The target, the bacterial transcriptional regulator NmtR: MNNPPRKLQLTDLETLAQAAECLKVLAHPHRLRMLQMLRQGDFTVGELAESCGVASHVASEHLRLMQRCGFLESVKEGRRRYYQITETHLESILECIEARFGVKKVNTPTTRRAPSSP

The starting design, a 72-residue minibinder: SNEEIEEVYQEELRWLKEKGVSERGQELFRQLHELIVKQILEEAGGKSEEEVIATLRLTAQVAAAYVHAVDQ

The site was largely helical and drew mainly on two stretches of the target, Leu16 to Pro29 and His89 to Phe101. The binder's second helix lay along target Leu16, Ala20 and Leu23, while its third spanned both stretches. Binder Glu12 and Glu43 formed salt bridges with target Arg100 and Lys24, respectively.

All structures and binding changes here were predicted by computation, not observed in experiments. Each mutant was made from, and compared with, the best design so far, called the working design.

## Mutant 1: L58Q, T59F, Q61V

In the binder's third helix, Leu58 had touched target Ala27, His28 and Pro29, Thr59 had met Lys24 and Ala27, and Gln61 had rested on Phe101. Following these mutations, predicted binding was greatly reduced. No reliable complex emerged, so crowding by the bulky phenylalanine was only a possible cause.

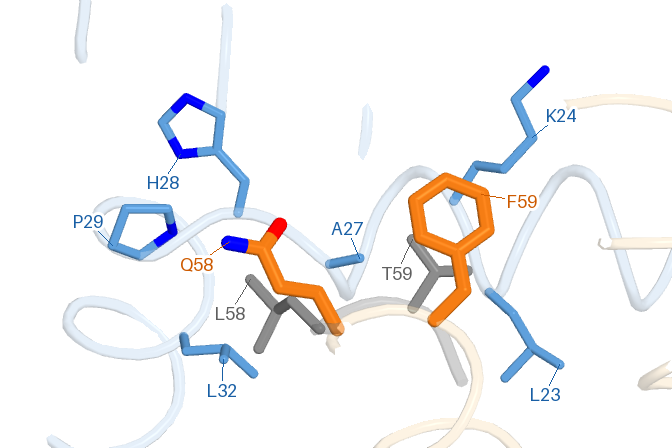
T59F and L58Q near target Lys24, Ala27 and Pro29, with old side chains gray, new ones orange and target residues blue. Only one of the repeated predictions is pictured each time, with dashes for its possible hydrogen bonds; some don't hold up in repeat predictions, and the text doesn't count them.

## Mutant 2: E43F, L58V, A69M

Binder Glu43 had paired with target Lys24, Leu58 had covered Ala27 to Pro29, and Ala69 had grazed His89, Ser92 and Ile93. The computed change in binding was a large decrease. The binder's placement was uncertain, but phenylalanine could not form the salt bridge, which may have contributed.

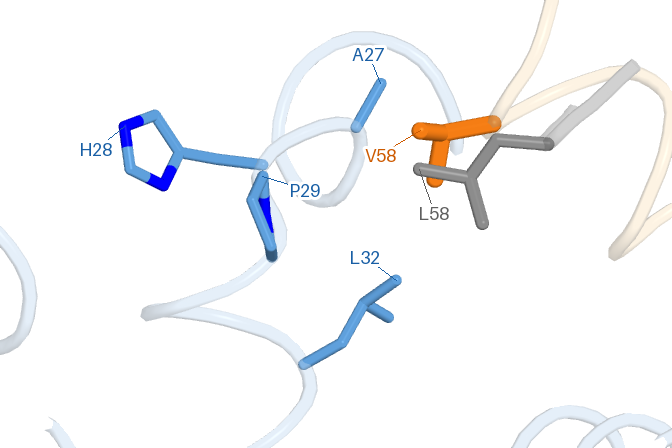
L58V beside target Ala27, His28 and Pro29.

## Mutant 3: A65V, Y66W

Binder Ala65 had sat against target Ile93 and Cys96, and Tyr66 against Leu23 and Ile93. With both enlarged, modelled binding weakened. The new contacts could not be trusted; perhaps this hydrophobic patch lacked room for the extra bulk.

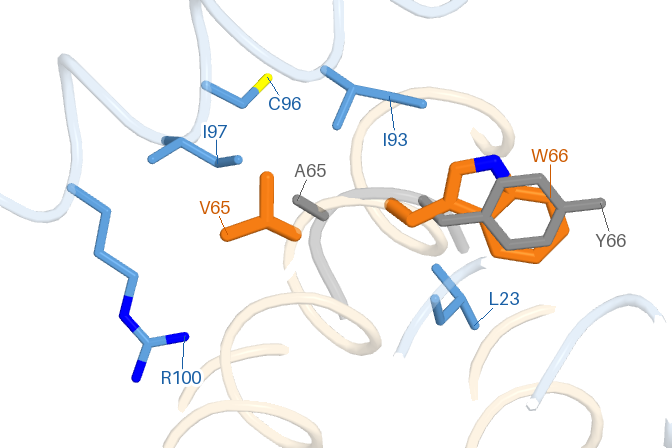
A65V and Y66W near target Leu23, Ile93 and Cys96.

## Mutant 4: T59Y, Y66I

Binder Thr59 had contacted target Lys24 and Ala27, while Tyr66 had spanned Leu23 and Ile93. The pair seemed to hurt predicted binding badly, leaving no dependable structure. Either adding a ring at 59 or removing one at 66 could have spoiled the fit.

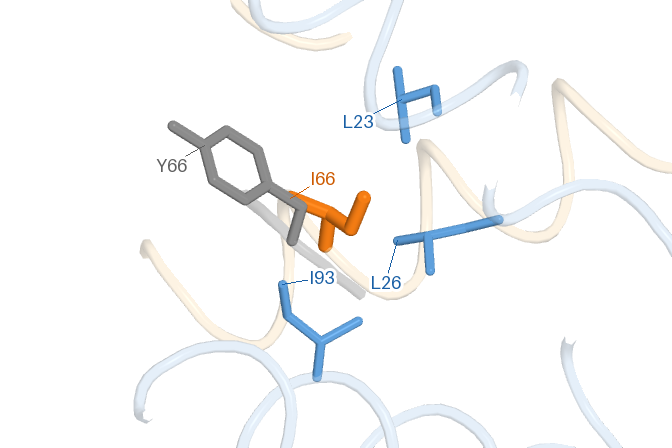
Y66I among target Leu23, Leu26 and Ile93.

## Mutant 5: E23N, L58V

Binder Glu23 had made no lasting target contact, whereas Leu58 had lain over target Ala27 to Pro29. Much weaker binding was computed, with no clear binding geometry. Valine, shorter than leucine and less suited to helices, was the likelier cause, though it was never tested alone.

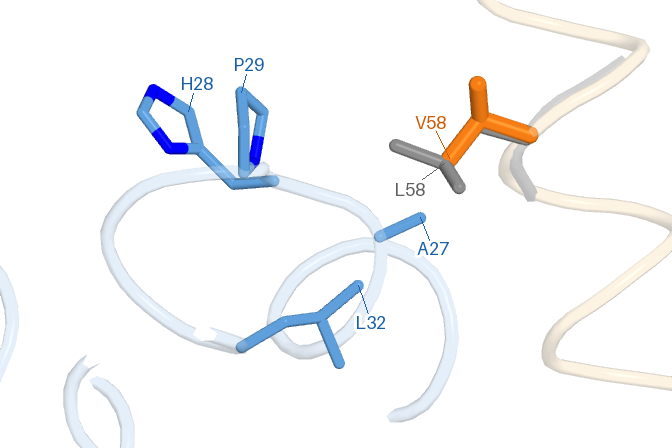
L58V near target Ala27, Pro29 and Leu32.

## Mutant 6: A69S

Binder Ala69 had only brushed target His89, Ser92 and Ile93. Following A69S, predicted binding was enhanced. The new hydroxyl formed a hydrogen bond to His89, probably helping by adding a polar contact with little bulk. This mutant became the working design.

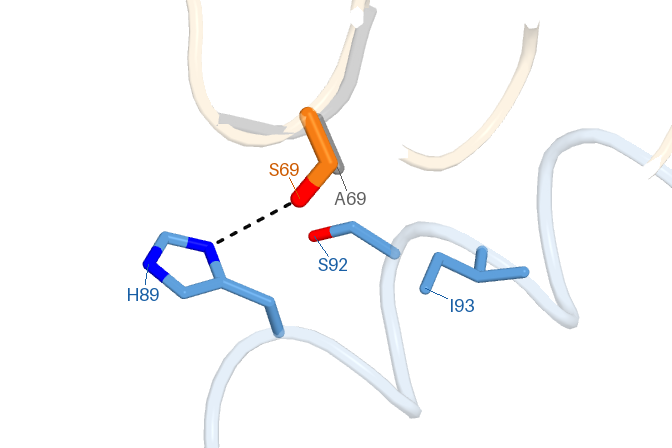
A69S beside target His89, Ser92 and Ile93.

## Mutant 7: L16A, R24E, L35K

The binder's Leu16 had lacked a steady partner, its Arg24 had grazed target Gln9, and its Leu35 had leaned on target Leu16. The modelled result was a steep decrease in binding, without a credible complex. Putting a charged lysine against a hydrophobic surface was one plausible cost.

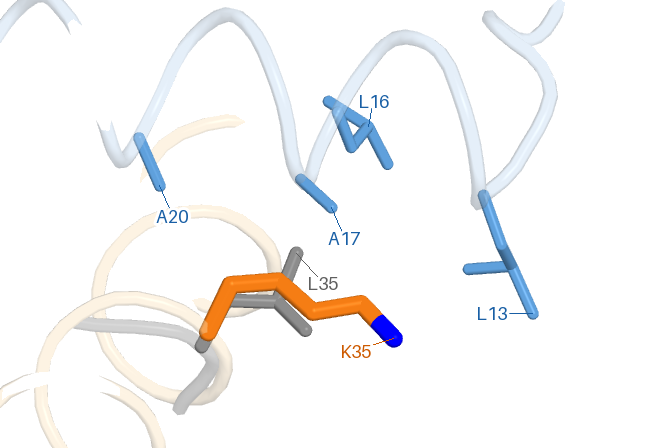
L35K near target Leu13, Leu16 and Ala20.

## Mutant 8: L28M, A65Y, Q72W

Binder Leu28 had lightly touched target Leu16, Ala65 had fitted against Ile93 and Cys96, and terminal Gln72 had held no stable contact. With these mutations, predicted binding weakened sharply. The binder could not be placed reliably, but the result again suggested limited room at 65.

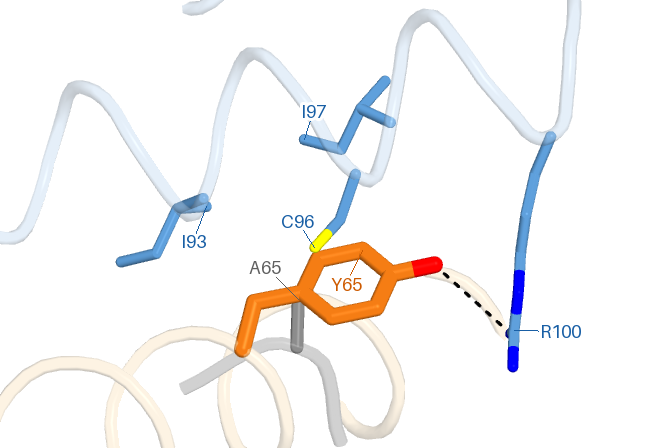
A65Y beside target Ile93, Cys96 and Ile97.

## Mutant 9: L35A, V37A

In the binder's second helix, Leu35 had touched target Leu16, while Val37 had no regular partner. The mutations seemed not to matter for predicted binding. Ala35 still reached Leu16, suggesting that a small side chain sufficed. Binder Gln39 gained a hydrogen bond to target Lys24, perhaps offsetting two packing contacts lost elsewhere. The mutant was not kept.

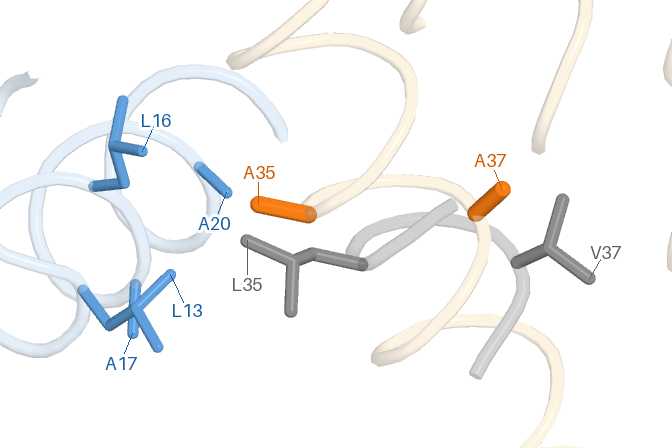
L35A and V37A with target Leu13, Leu16 and Ala20.

## Mutant 10: L35P, A63G

Binder Leu35 had rested on target Leu16, and Ala63 had skimmed Leu23. Weaker binding was computed for this pair. Pro35 met target Ala20 instead, binder Leu32 lost its contact with that alanine, and Gly63 still skimmed Leu23. Proline and glycine both tend to destabilize helices, so either could have been responsible.

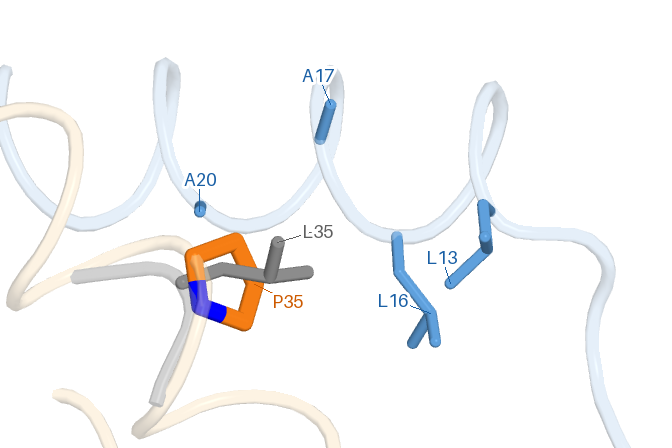
L35P near target Leu16 and Ala20.

## Mutant 11: R24N, L32A, L58Y

Binder Arg24 had brushed target Gln9, binder Leu32 had contacted Ala20 and Leu23, and Leu58 had met Ala27 and the target's own Leu32. Following these mutations, predicted binding was greatly reduced. No trustworthy arrangement emerged; lost hydrophobic packing at binder position 32 and crowding at 58 were both possible.

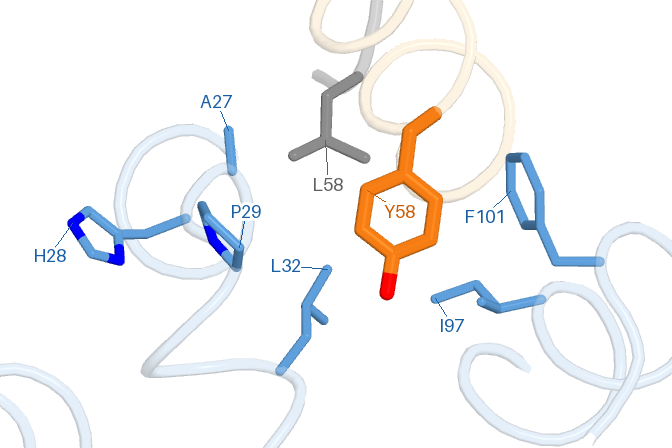
L58Y among target Ala27, Pro29, Leu32 and Phe101.

## Mutant 12: L32A, Q61M

Binder Leu32 had lain against target Ala20 and Leu23, and Gln61 against Phe101. The computed change was a large decrease in binding, with the new contacts unresolved. A second loss involving L32A suggested that leucine's bulk mattered, although neither mutant isolated it.

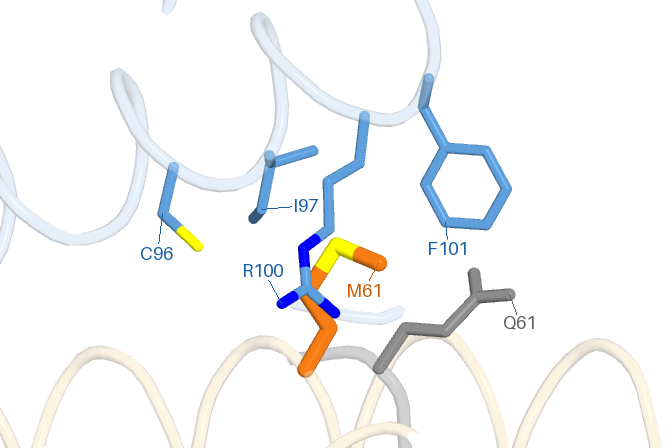
Q61M near target Ile97, Arg100 and Phe101.

## Mutant 13: H33F

His33, in the binder's second helix, had made no persistent target contact. With H33F, predicted binding held steady. Phenylalanine made none either, which probably explained the indifference, and the working design kept histidine.

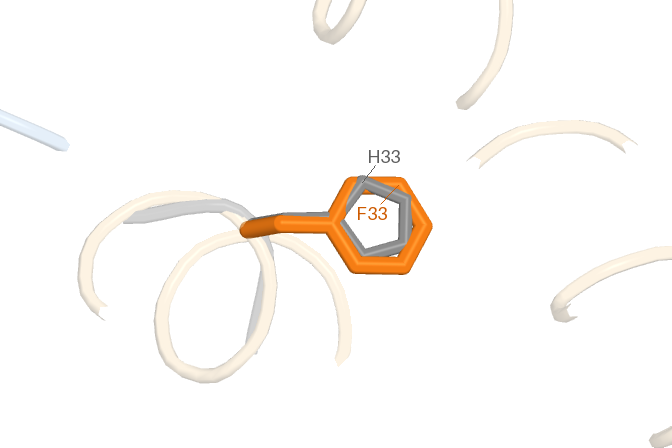
H33F, with no target residue near enough to draw.

## Mutant 14: V37A, Y66F, H68F

Binder Tyr66 had pressed on target Leu23 and Ile93, while Val37 and His68 had lacked steady contacts. Together the mutations seemed to help predicted binding. Phe66 kept both partners and Phe68 just reached target Cys96, although hydrogen bonds from binder Gln39 to the Ala17 backbone and from Ser69 to His89 were lost. A more hydrophobic face may have suited this patch, but no single mutation could be credited. All three joined the working design.

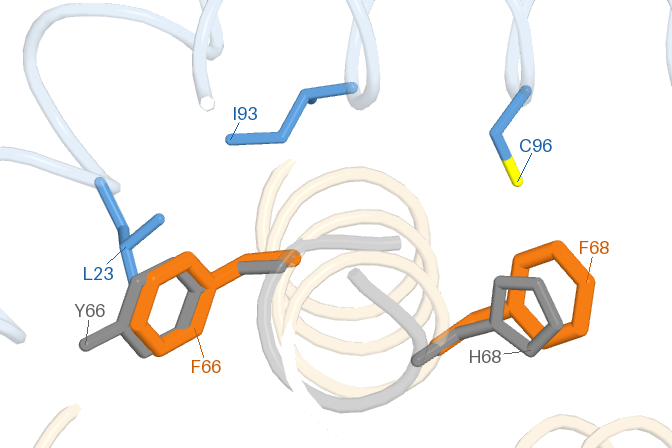
Y66F and H68F near target Leu23, Ile93 and Cys96.

## Mutant 15: Q39L, T59V, Q61E

Binder Gln39 had touched target Glu21 and hydrogen-bonded to Lys24, Thr59 had met Lys24 and Ala27, and Gln61 had contacted Phe101. Far weaker binding was computed. Leu39 lay against Ala20 and Glu21 without the hydrogen bond, while Val59 and Glu61 kept the old partners. Lost polarity near Lys24, or a new charge beside Phe101, might have explained the drop.

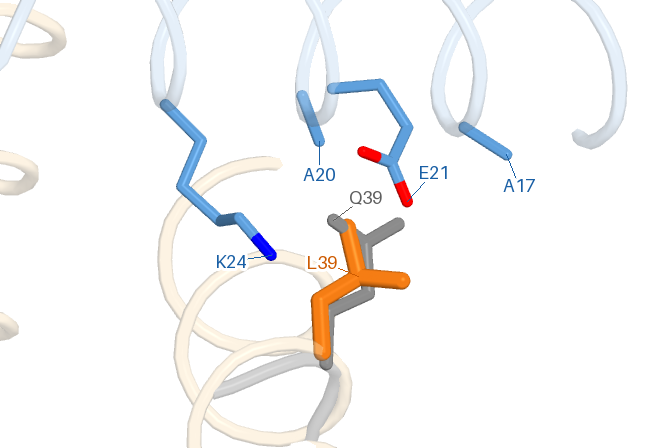
Q39L beside target Ala20, Glu21 and Lys24.

## Mutant 16: E4A, L58R

Binder Glu4, in the first helix, had no stable target contact, while Leu58 had touched target Ala27, His28, Pro29 and Leu32. Following these mutations, modelled binding was enhanced. Ala4 remained uninvolved and Arg58 retained only Pro29, so the contacts did not explain the gain. Both mutations were carried forward.

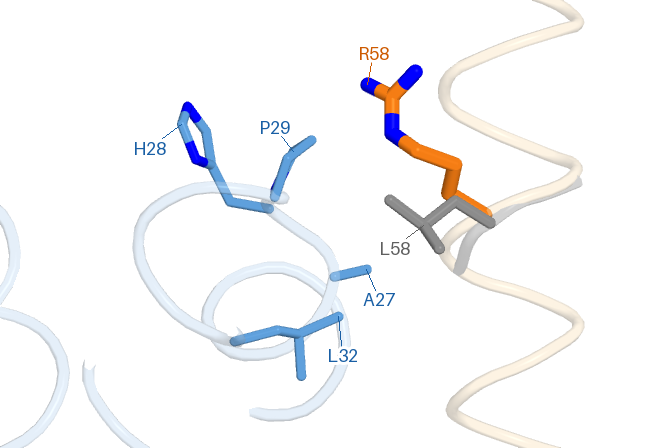
L58R near target Ala27, His28, Pro29 and Leu32.

## Mutant 17: L35I

Binder Leu35 had by now contacted both Leu13 and Leu16 of the target. The predicted change in binding was essentially none. Ile35 touched Leu16, Ala17 and Ala20, apparently trading one hydrophobic fit for another. The working design kept leucine.

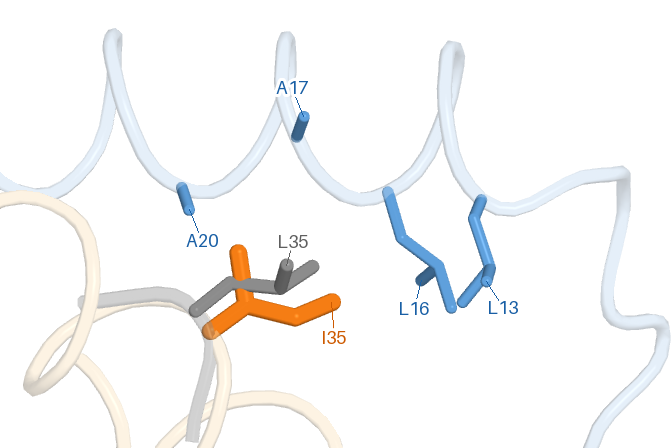
L35I among target Leu13, Leu16, Ala17 and Ala20.

## Mutant 18: E12D, E27A, L35Y

Binder Glu12 had paired with target Arg100, Glu27 had no lasting partner, and Leu35 had covered Leu13 and Leu16. With these mutations, predicted binding weakened greatly. Asp12 kept the salt bridge, Ala27 made no steady contact, and Tyr35 shifted to target Ala17 and Ala20. Binder Gln39 and Ile40 lost their packing against target Lys24, despite contacts gained elsewhere. The large ring may have displaced the second helix.

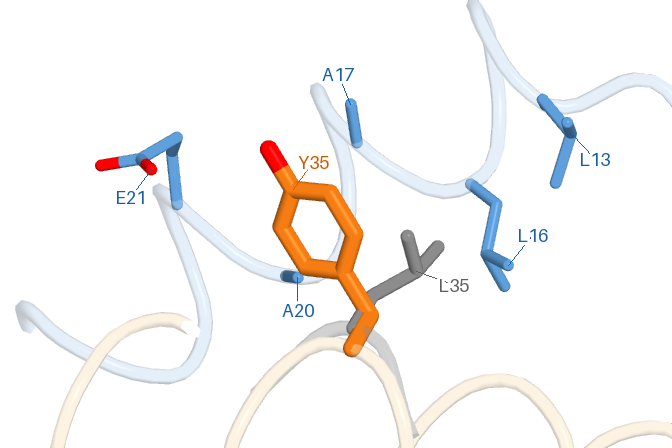
L35Y near target Leu16, Ala17 and Ala20.

## The final design and its lessons

The best design was mutant 16, which carried E4A, V37A, L58R, Y66F, H68F and A69S. It had a confidently modelled interface and was predicted to bind far better than the start.

Its sequence: SNEAIEEVYQEELRWLKEKGVSERGQELFRQLHELIAKQILEEAGGKSEEEVIATLRRTAQVAAAFVFSVDQ

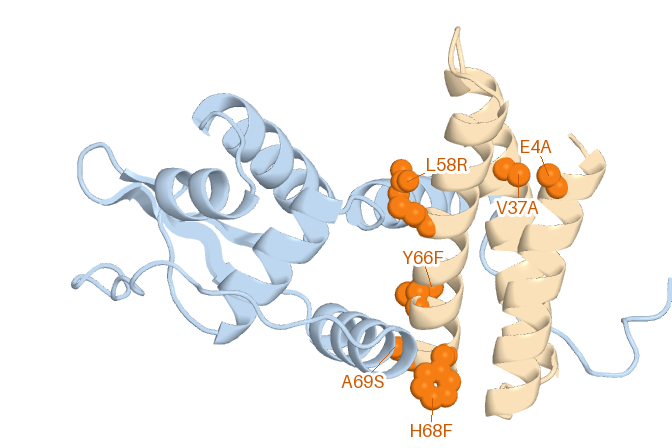
The final complex, with the target pale blue, the binder pale orange and side chains changed from the start as orange spheres.

The predictions favored a hydrophobic center, with binder Leu32 and Phe66 on target Leu23, Phe66 also on Ile93, and small Ala65 and aromatic Phe68 by Cys96. Binder Trp15, Ile36 and Val62 added packing but were never varied. Position 35, facing target Leu16, accepted leucine, isoleucine or alanine.

Around this center, the favored binder residues were polar: Glu12 at target Arg100, Gln39, Glu43 and Thr59 at Lys24, Arg58 at Pro29, and Gln61 at Phe101. Serine at 69 gave the only gain traced to a single mutation, though it finally rested on target Ser92 without its hydrogen bond to His89.

The predictions disfavored mutants that enlarged 65, put rings at 59, shortened Leu32, made 39 or 43 nonpolar, placed valine at 58, or brought lysine, proline or tyrosine to 35. Because those changes all came with other mutations, each remained a warning rather than an isolated effect.